Side-chain swaps in an antibody Fv designed against a helix-turn-helix regulator

The starting design is an antibody Fv modelled against a helix-turn-helix transcriptional regulator from Enterobacterales, which it meets through all three heavy-chain CDR loops and CDR-L3. All structures and binding outcomes here are computed, not measured.

Target sequence: MKISEKLRAIRKAEGLTQKKFCELSGLALSSLKNYEGGHKEPGLQIVKQVVNTPLFKKYTLWIMTDEIAPESGQISPVVAHSGPEETTSSHSGRKTG

Starting design: VH: EVQLQQSGAELVKPGASVKLSCTASGFTSYLITLHWVKQRPEKGLEWIGRIAIVLGLIKYDPKFQDKATITADTSSNTAYLQLSSLTSEDTAVYYCAGKEGMRFAYWGQGTTLTVSS VL: DIQMTQSPASLSASVGETVTITCRASGNIARLLAWYQQKQGKSPQLLVYNANILADGVPSRFSGSGSGTQYSLKINSLQPEDFGSYYCQHNYYLPYTFGGGTKLEIK

A model of the two together, with the target as the first chain:
């Protein structure tokens, strides 16, 4: 997964618009549009800016290494979307894809 | 196309050390994490450790902390696995693997290490 | 650390049969489980990730399922090219661990 795709996955996992994501992270909206549109890949400085945002700090390990450490509060967008064990869902009820 | 190319087979004596290599190419991200996996004949797969090449972040399975040393050369996108104080228990095929998201999507061809008197 | 218990260790079946391989994790792995196929003398190849998502190019006769600590790989309408070894592996947190493997032999 490209870094641009990881940023989009984080944004969608938090339920944010591109505009709100940029407001929180300090990224320029035009930059994020270029990343998500596949026109440019973010460099390391952009990644550092995103993960230094309090709401996105929990994804630091994942964006950098594709790892998680849930006991230390480090998660991925997949784990965030999985949520806690919800009681009424038919068994592992998560959508595929 | 993503490729992981490993160094050739090694035949070494007990007590020696060996350094295996894995070179990554075709990745679209500079945040590359290479993992080492051991497989003995008719045994399972064992995760040894990984290195995030550009970041220099290394983690080991505790079982391998005193056996294995993982390093990398960022200029060549190459990870190394050094195995010390070799014994017959180190005779195995060693794979490097590239993680994509929560999966090992890319595997090197494996390097056969034989430790024999 | 999370341990993976895979069963059966070996399995013989005829072409056209359906087989199921199971993995049990010693703790909840939140569906962060992958299945690999390994043919003799070859590297492992990814079949399934996130418990039930097929990797690119994997035939639809393969399917994964499960949650929590219990997971399965099912192979419908077994083909001659499906023989080999199968491994599960969790990607929850380090260290990653593999199941002991299942050797699938075709009668």
């Amino acid at each position: 997964m490209k870094i641009s795709e990881k940023l989009r996955a984080i944004r969608k996992a938090e339920g944010l618009t591109q505009k709100k994501f940029c407001e929180l992270s300090g990224l320029a909206l035009s930059s994020l549009k270029n990343y998500e549109g596949g026109h440019k890949e973010p460099g390391l400085q952009i990644v550092k800016q995103v993960v230094n945002t309090p709401l996105f700090k929990k994804y630091t390990l994942w964006i950098m290494t594709d790892e998680i450490a849930p006991e230390s509060g480090q998660i991925s967008p997949v784990v965030a979307h999985s949520g806690p064990e919800e009681t009424t869902s038919s068994h592992s009820g998560r959508k595929t894809g | 196309e993503v490729q992981l190319q490993q160094s050739g087979a090694e035949l070494v004596k007990p007590g020696a050390s060996v350094k295996l290599s894995c070179t990554a190419s075709g990745f679209t991200s500079y945040l590359i994490t290479l993992h080492w996996v051991k497989q003995r004949p008719e045994k399972g797969l064992e995760w040894i450790g990984r290195i995030a090449i550009v970041l220099g972040l290394i983690k080991y399975d505790p079982k391998f902390q005193d056996k294995a040393t993982i390093t990398a050369d960022t200029s060549s996108n190459t990870a190394y696995l050094q195995l010390s104080s070799l014994t017959s228990e180190d005779t195995a095929v060693y794979y490097c693997a590239g993680k994509e998201g929560m999966r090992f999507a890319y595997w090197g061809q494996g390097t056969t290490l034989t430790v024999s008197s | 650390d999370i341990q993976m218990t895979q069963s059966p260790a070996s399995l013989s079946a005829s072409v056209g049969e359906t087989v199921t391989i199971t993995c049990r994790a010693s703790g909840n792995i939140a569906r962060l489980l992958a299945w690999y196929q390994q043919k003799q003398g070859k590297s492992p190849q990814l079949l399934v990730y996130n418990a039930n998502i097929l990797a690119d190019g994997v035939p639809s006769r393969f399917s994964g399922s499960g949650s929590g600590t219990q997971y399965s790989l099912k192979i419908n309408s077994l083909q001659p090219e499906d023989f080999g070894s199968y491994y599960c592996q969790h990607n929850y947190y380090l260290p990653y661990t593999f199941g002991g493997g299942t050797k699938l032999e075709i009668k």

Binder residues carry the prefix H: or L: for the heavy or light chain, and target residues have no prefix. Numbering is sequential along each chain.

In CDR-H1, H:Tyr30 lies against Ile3, Gly43 and Leu44, and H:Leu31 against Ile3 and Met64. In CDR-H2, H:Leu55 also meets Met64, while H:Arg50 forms a salt bridge with Glu67. CDR-H3 hydrogen-bonds to the backbone of Asp66 through H:Lys99 and to that of Met1 through H:Glu100, and rests H:Met102 on Ile68. CDR-L3 covers Glu67, Ile68 and Pro70. Each design below makes one swap in the reference, meaning the best design so far, which at first is the starting design.

Binding is evaluated for H:Leu55 to Gly, which is predicted to hurt it severely. The leucine in CDR-H2 packs against Met64 in a target helix, and with glycine the model cannot place the Fv with confidence. Removing the side chain gives up a hydrophobic contact and may also loosen the loop. The starting design remains the reference.

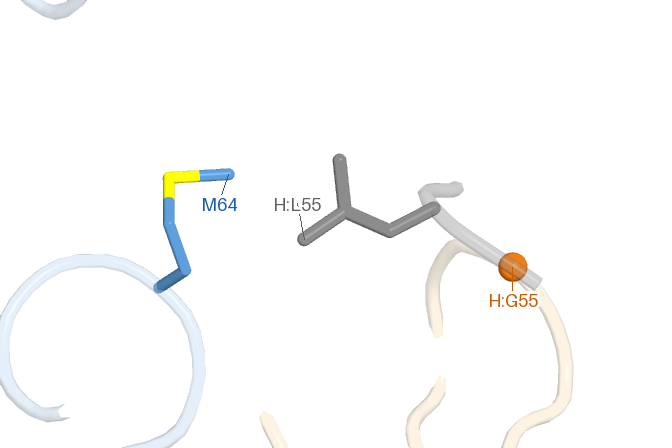
H:Leu55 to Gly beside Met64, with the old side chain in gray, the new residue in orange and the target's residues in blue. Only one of the repeated predictions is pictured each time, with dashes for its possible hydrogen bonds; some don't hold up in repeat predictions, and the text doesn't count them.

The predicted effect of H:Tyr30 to Val on binding is negative. The tyrosine spans Ile3, Gly43 and Leu44 and hydrogen-bonds to the backbone of the latter two, whereas the valine design has no reliable pose. Valine is probably too short to cover these residues, and it has no polar group for the hydrogen bonds. The swap is dropped.

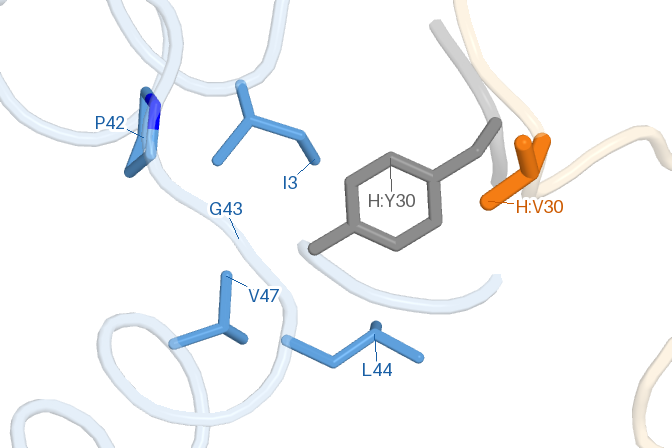
H:Tyr30 to Val, shown with Ile3, Pro42, Gly43, Leu44 and Val47.

Modelling H:Tyr30 to Ile against the target places it far below the reference. Again no dependable pose emerges to replace the tyrosine's contacts. Isoleucine is larger than valine but also branches next to the backbone, so hydrophobic character alone seems insufficient here. The contacts do not explain why it fares worse than valine.

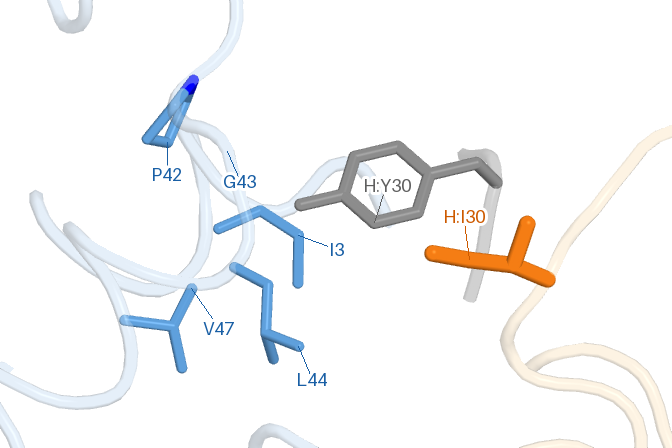
H:Tyr30 to Ile, shown with Ile3, Pro42, Gly43, Leu44 and Val47.

If H:Leu57 to Met is tested, it is expected to come out behind the reference. This CDR-H2 leucine only grazes Thr65, yet the methionine design has an uncertain placement. So light a contact does not account for the loss, though the more flexible methionine might support the loop less well. Leucine stays.

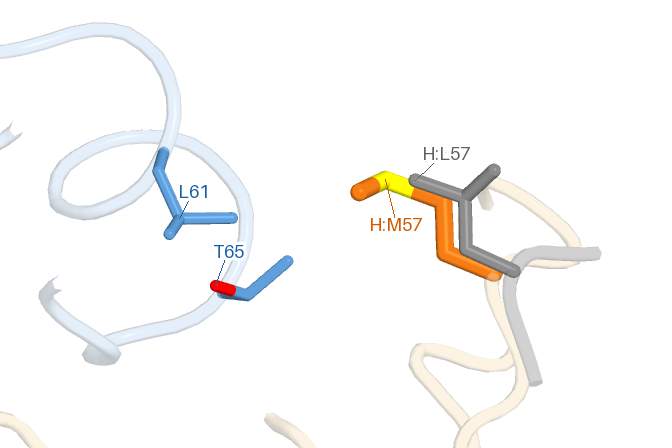
H:Leu57 to Met, with the variant laid onto the earlier design's pose near Leu61 and Thr65.

Binding is evaluated for H:Met102 to Val, which the model expects to weaken it greatly. The methionine extends from CDR-H3 to pack against Ile68, and with valine no convincing arrangement of the complex is found. Both side chains are nonpolar, so the likely difference is shape, with the short, branched valine unable to reach as far. The reference is unchanged.

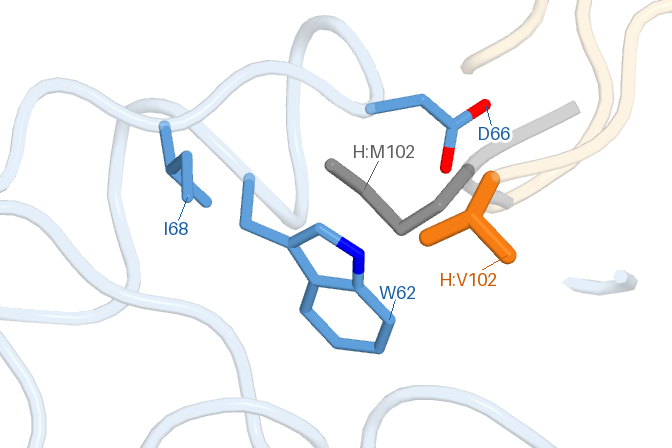
H:Met102 to Val, with the variant laid onto the earlier design's pose near Trp62, Asp66 and Ile68.

The computed effect of H:Tyr30 to Phe on binding is neutral. Phenylalanine keeps the packing against Ile3, Gly43 and Leu44 but, lacking the hydroxyl, loses the hydrogen bonds to the target backbone. This suggests that the ring supplies most of what the position contributes. With no clear gain, the reference keeps tyrosine.

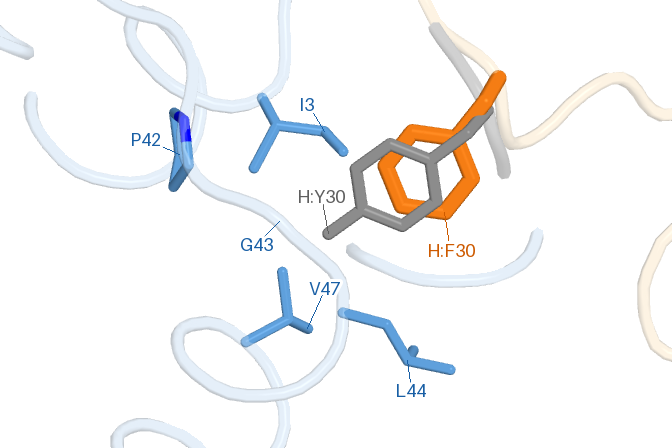
H:Tyr30 to Phe, shown with Ile3, Pro42, Gly43, Leu44 and Val47.

Modelling H:Tyr30 to Met places it below the reference. The aromatic contact with Ile3, Gly43 and Leu44 gives way to a complex whose pose is unresolved. Methionine is long and hydrophobic, so reach alone does not appear to be enough. A rigid, flat ring probably suits the surface around Gly43, which has no side chain, better than a flexible chain does.

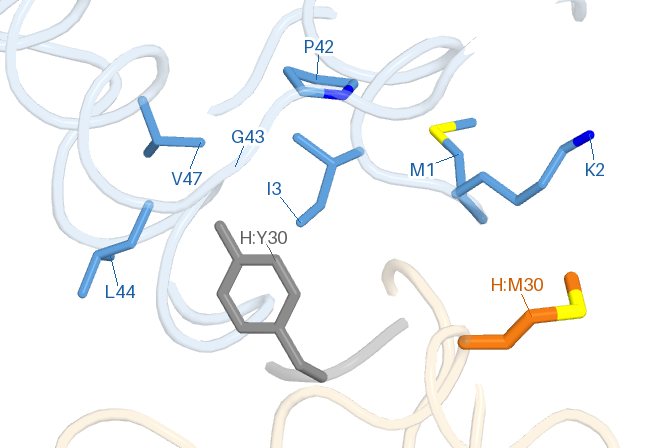
H:Tyr30 to Met, with the variant laid onto the earlier design's pose near Ile3, Gly43, Leu44 and neighbouring residues.

If L:Asn50 to Tyr is tested, it is predicted to fall behind the reference. The asparagine in CDR-L2 makes only glancing contact with Val78, and the tyrosine design cannot be positioned reliably. A bulky ring may crowd this edge of the interface, but the contacts do not establish a cause. The swap is not kept.

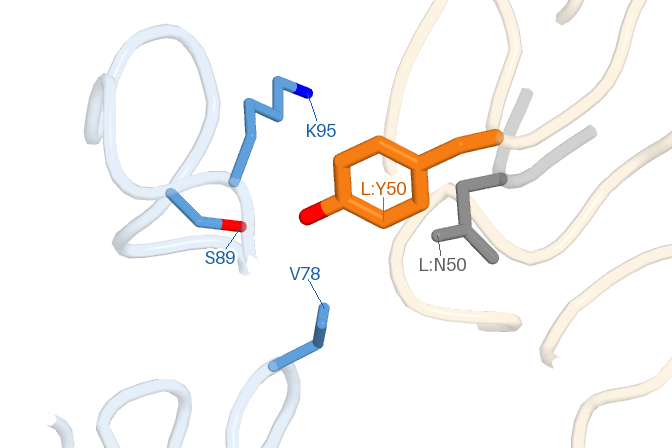
L:Asn50 to Tyr, shown with Val78, Ser89 and Lys95.

Binding is evaluated for H:Thr28 to Ser, which is predicted to help it. Both residues pack against Lys2 from CDR-H1, and the pose shifts with the swap. Serine keeps the hydroxyl and sheds a methyl group, which may let the loop settle more easily beside the target's N-terminus, although the unchanged contact does not itself explain the gain. This design becomes the reference, and H:Ser28 is carried forward.

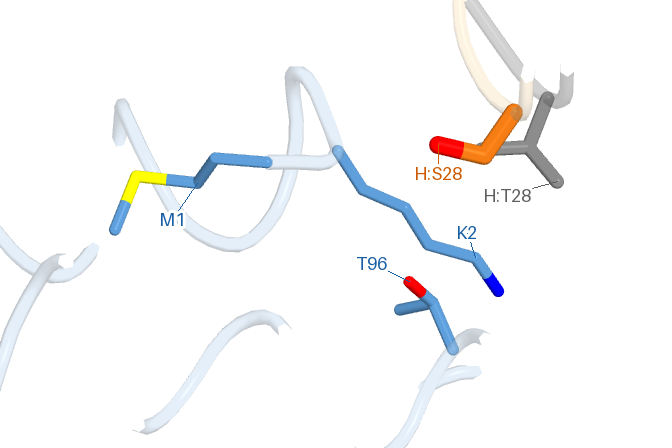
H:Thr28 to Ser, with the old binder laid onto the new pose near Met1, Lys2 and Thr96.

The modelled effect of L:Asp56 to Thr on binding is neutral. Neither residue at this CDR-L2 position keeps a consistent contact with the target. Removing a negative charge away from the contact surface appears to matter little, and the reference retains aspartate.

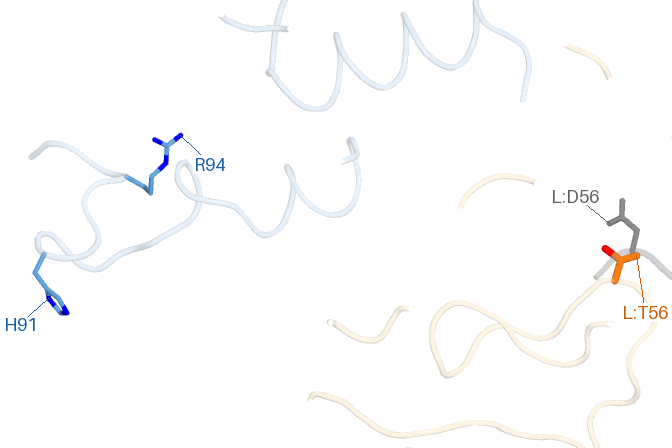
L:Asp56 to Thr, shown with the target's His91 and Arg94.

Modelling H:Leu31 to His puts it far below the reference. The leucine packs against Ile3 and Met64, two nonpolar residues from the target's helices, while the histidine design yields no trustworthy pose. The polar imidazole is probably costly to bury there without a hydrogen-bond partner, and its shape differs from leucine's. Leucine is retained.

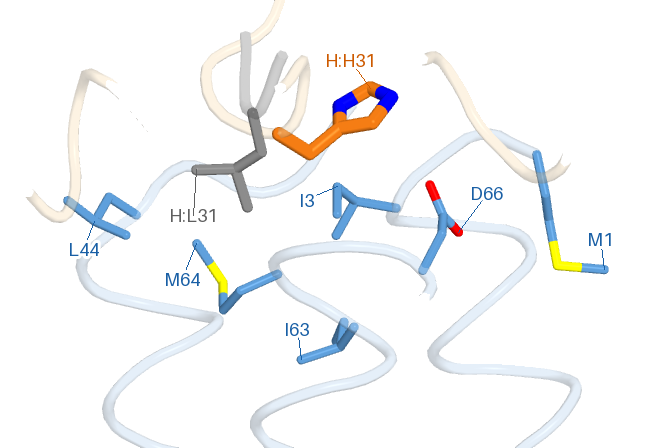
H:Leu31 to His, shown with Ile3, Leu44, Met64 and neighbouring residues.

If H:Gly101 to Asn is tested, it is expected to come out ahead of the reference. The glycine in CDR-H3 only brushes Asp66, whereas the asparagine hydrogen-bonds to it through its own backbone. The pose shifts, and the adjacent H:Met102 gains packing against Trp62 and Asp66 as well as a backbone hydrogen bond to Asp66. Since both new bonds use the binder's main chain, the benefit may come from replacing a flexible glycine and favoring a loop shape that fits the target. The new reference carries both H:Ser28 and H:Asn101.

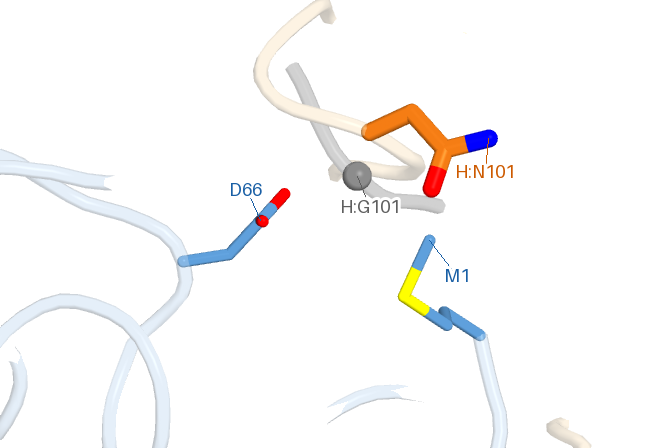
H:Gly101 to Asn, shown with Met1 and Asp66.

Binding is evaluated for L:Leu94 to Glu, which is predicted to damage it heavily. The leucine in CDR-L3 lies against Glu67, and the glutamate design has no well-defined pose. The swap brings one negative charge next to another, so repulsion is a likely cause, and it might also disturb the salt bridge between Glu67 and H:Arg50. It is discarded.

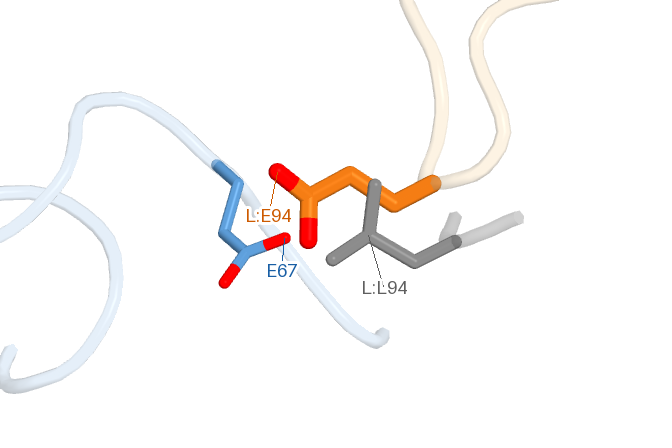
L:Leu94 to Glu, shown with Glu67.

The predicted effect of H:Tyr30 to Glu on binding is negative. In the current reference the tyrosine packs against Ile3, Gly43 and Leu44 and hydrogen-bonds to the backbone of Pro42, Gly43 and Leu44. With glutamate the pose shifts, those bonds disappear, and only faint contact with Ile3, Gly43 and Leu44 remains. A flexible, charged side chain seems a poor substitute for a ring on this largely nonpolar patch.

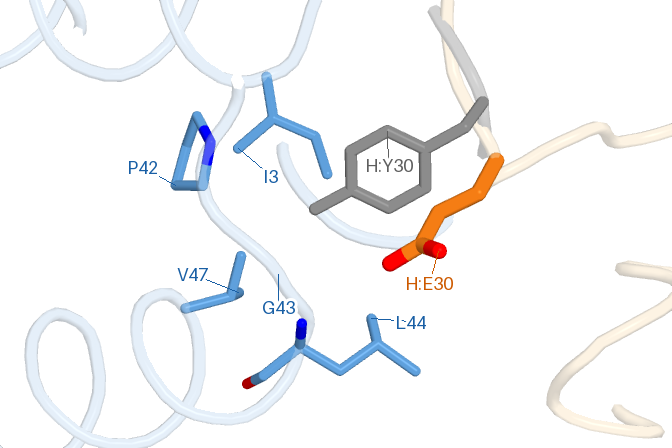
H:Tyr30 to Glu, shown with Ile3, Pro42, Gly43, Leu44 and Val47.

Modelling H:Met102 to Thr places it far below the reference. The methionine now packs against Trp62, Asp66 and Ile68 and bonds to Asp66 through its backbone, but threonine holds no lasting contact with the target. In the shifted pose H:Asn101 gains a hydrogen bond to Trp62, while H:Leu55 loses the packing against Leu44 that it has in the reference. Threonine resembles valine in shape, and both results point to a need for a longer side chain. Methionine stays.

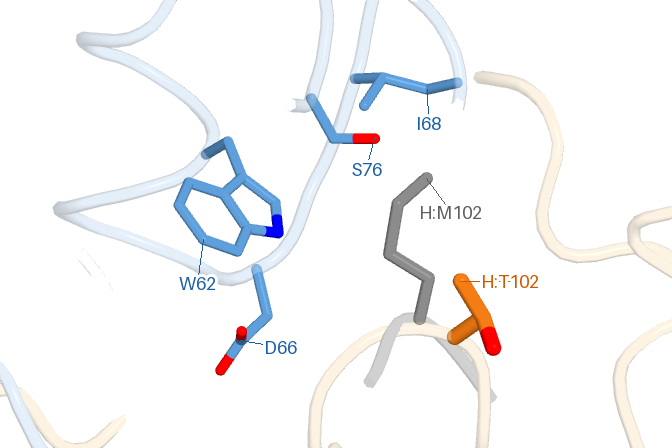
H:Met102 to Thr, shown with Trp62, Asp66, Ile68 and Ser76.

If H:Tyr30 to Thr is tested, it is predicted to finish far behind the reference. The pose shifts, and the tyrosine's packing and hydrogen bonds shrink to a slight touch on Ile3. Threonine has a hydroxyl, but probably holds it too close to the binder's main chain to reach Gly43 and Leu44, and it offers no ring to cover them. The reference keeps tyrosine.

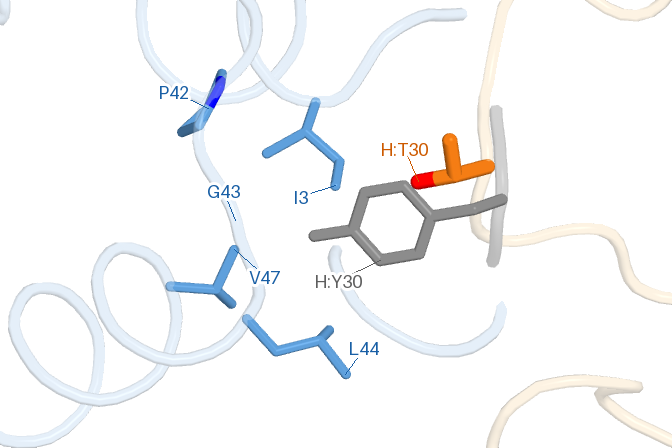
H:Tyr30 to Thr, shown with Ile3, Pro42, Gly43, Leu44 and Val47.

Binding is evaluated for H:Leu55 to Asp, which is expected to impair it sharply. The leucine packs against both Leu44 and Met64 in the reference, and the aspartate design cannot be placed with any certainty. Aspartate branches like leucine but would put a charge against two nonpolar side chains. Together with the glycine result, this suggests that the position needs hydrophobic bulk. The swap is not adopted.

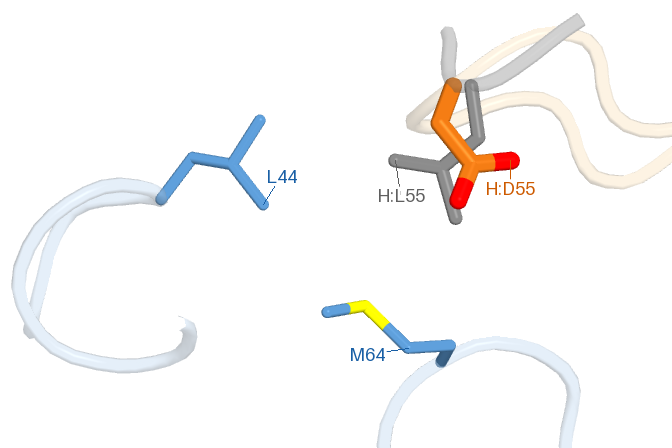
H:Leu55 to Asp, with the variant laid onto the earlier design's pose near Leu44 and Met64.

The best design overall carries two swaps, H:Thr28 to Ser and H:Gly101 to Asn. It is predicted to bind far better than the starting design, and its interface is modelled with confidence.

Final design: VH: EVQLQQSGAELVKPGASVKLSCTASGFSSYLITLHWVKQRPEKGLEWIGRIAIVLGLIKYDPKFQDKATITADTSSNTAYLQLSSLTSEDTAVYYCAGKENMRFAYWGQGTTLTVSS VL: DIQMTQSPASLSASVGETVTITCRASGNIARLLAWYQQKQGKSPQLLVYNANILADGVPSRFSGSGSGTQYSLKINSLQPEDFGSYYCQHNYYLPYTFGGGTKLEIK

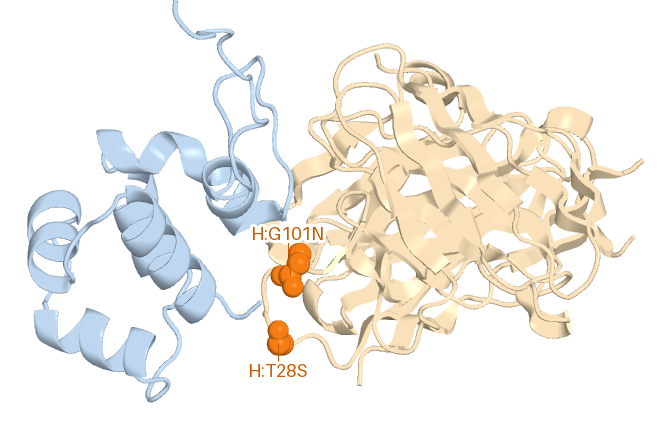
The whole final complex, with the target in pale blue, the binder in pale orange and the side chains that differ from the start as orange spheres.

Against this target, the predictions favor a binder that covers the nonpolar patch of Ile3, Gly43, Leu44 and Met64. Position H:30 needs an aromatic ring, with tyrosine and phenylalanine about equal, and aliphatic, small polar or acidic replacements are all disfavored. Leucine is favored at H:31 and H:55, where histidine at the first, or glycine or aspartate at the second, carries a large predicted cost.

Around Trp62, Asp66 and Ile68, the predictions favor asparagine over glycine at H:101 and a long, nonpolar methionine at H:102, with both backbones bonded to Asp66. Short, branched side chains at H:102 are best avoided. Glu67 pairs with H:Arg50 and lies against L:Leu94, where the uncharged leucine is strongly preferred to glutamate. H:Lys99 at the Asp66 backbone and L:Tyr92 and L:Tyr93 over Pro70 complete the interface, though neither they nor H:Arg50 are varied here. At the margins, the predictions prefer serine to threonine at H:28 and are indifferent between aspartate and threonine at L:56. They favor keeping H:Leu57 and L:Asn50, so a light contact does not mean that a position can be changed freely.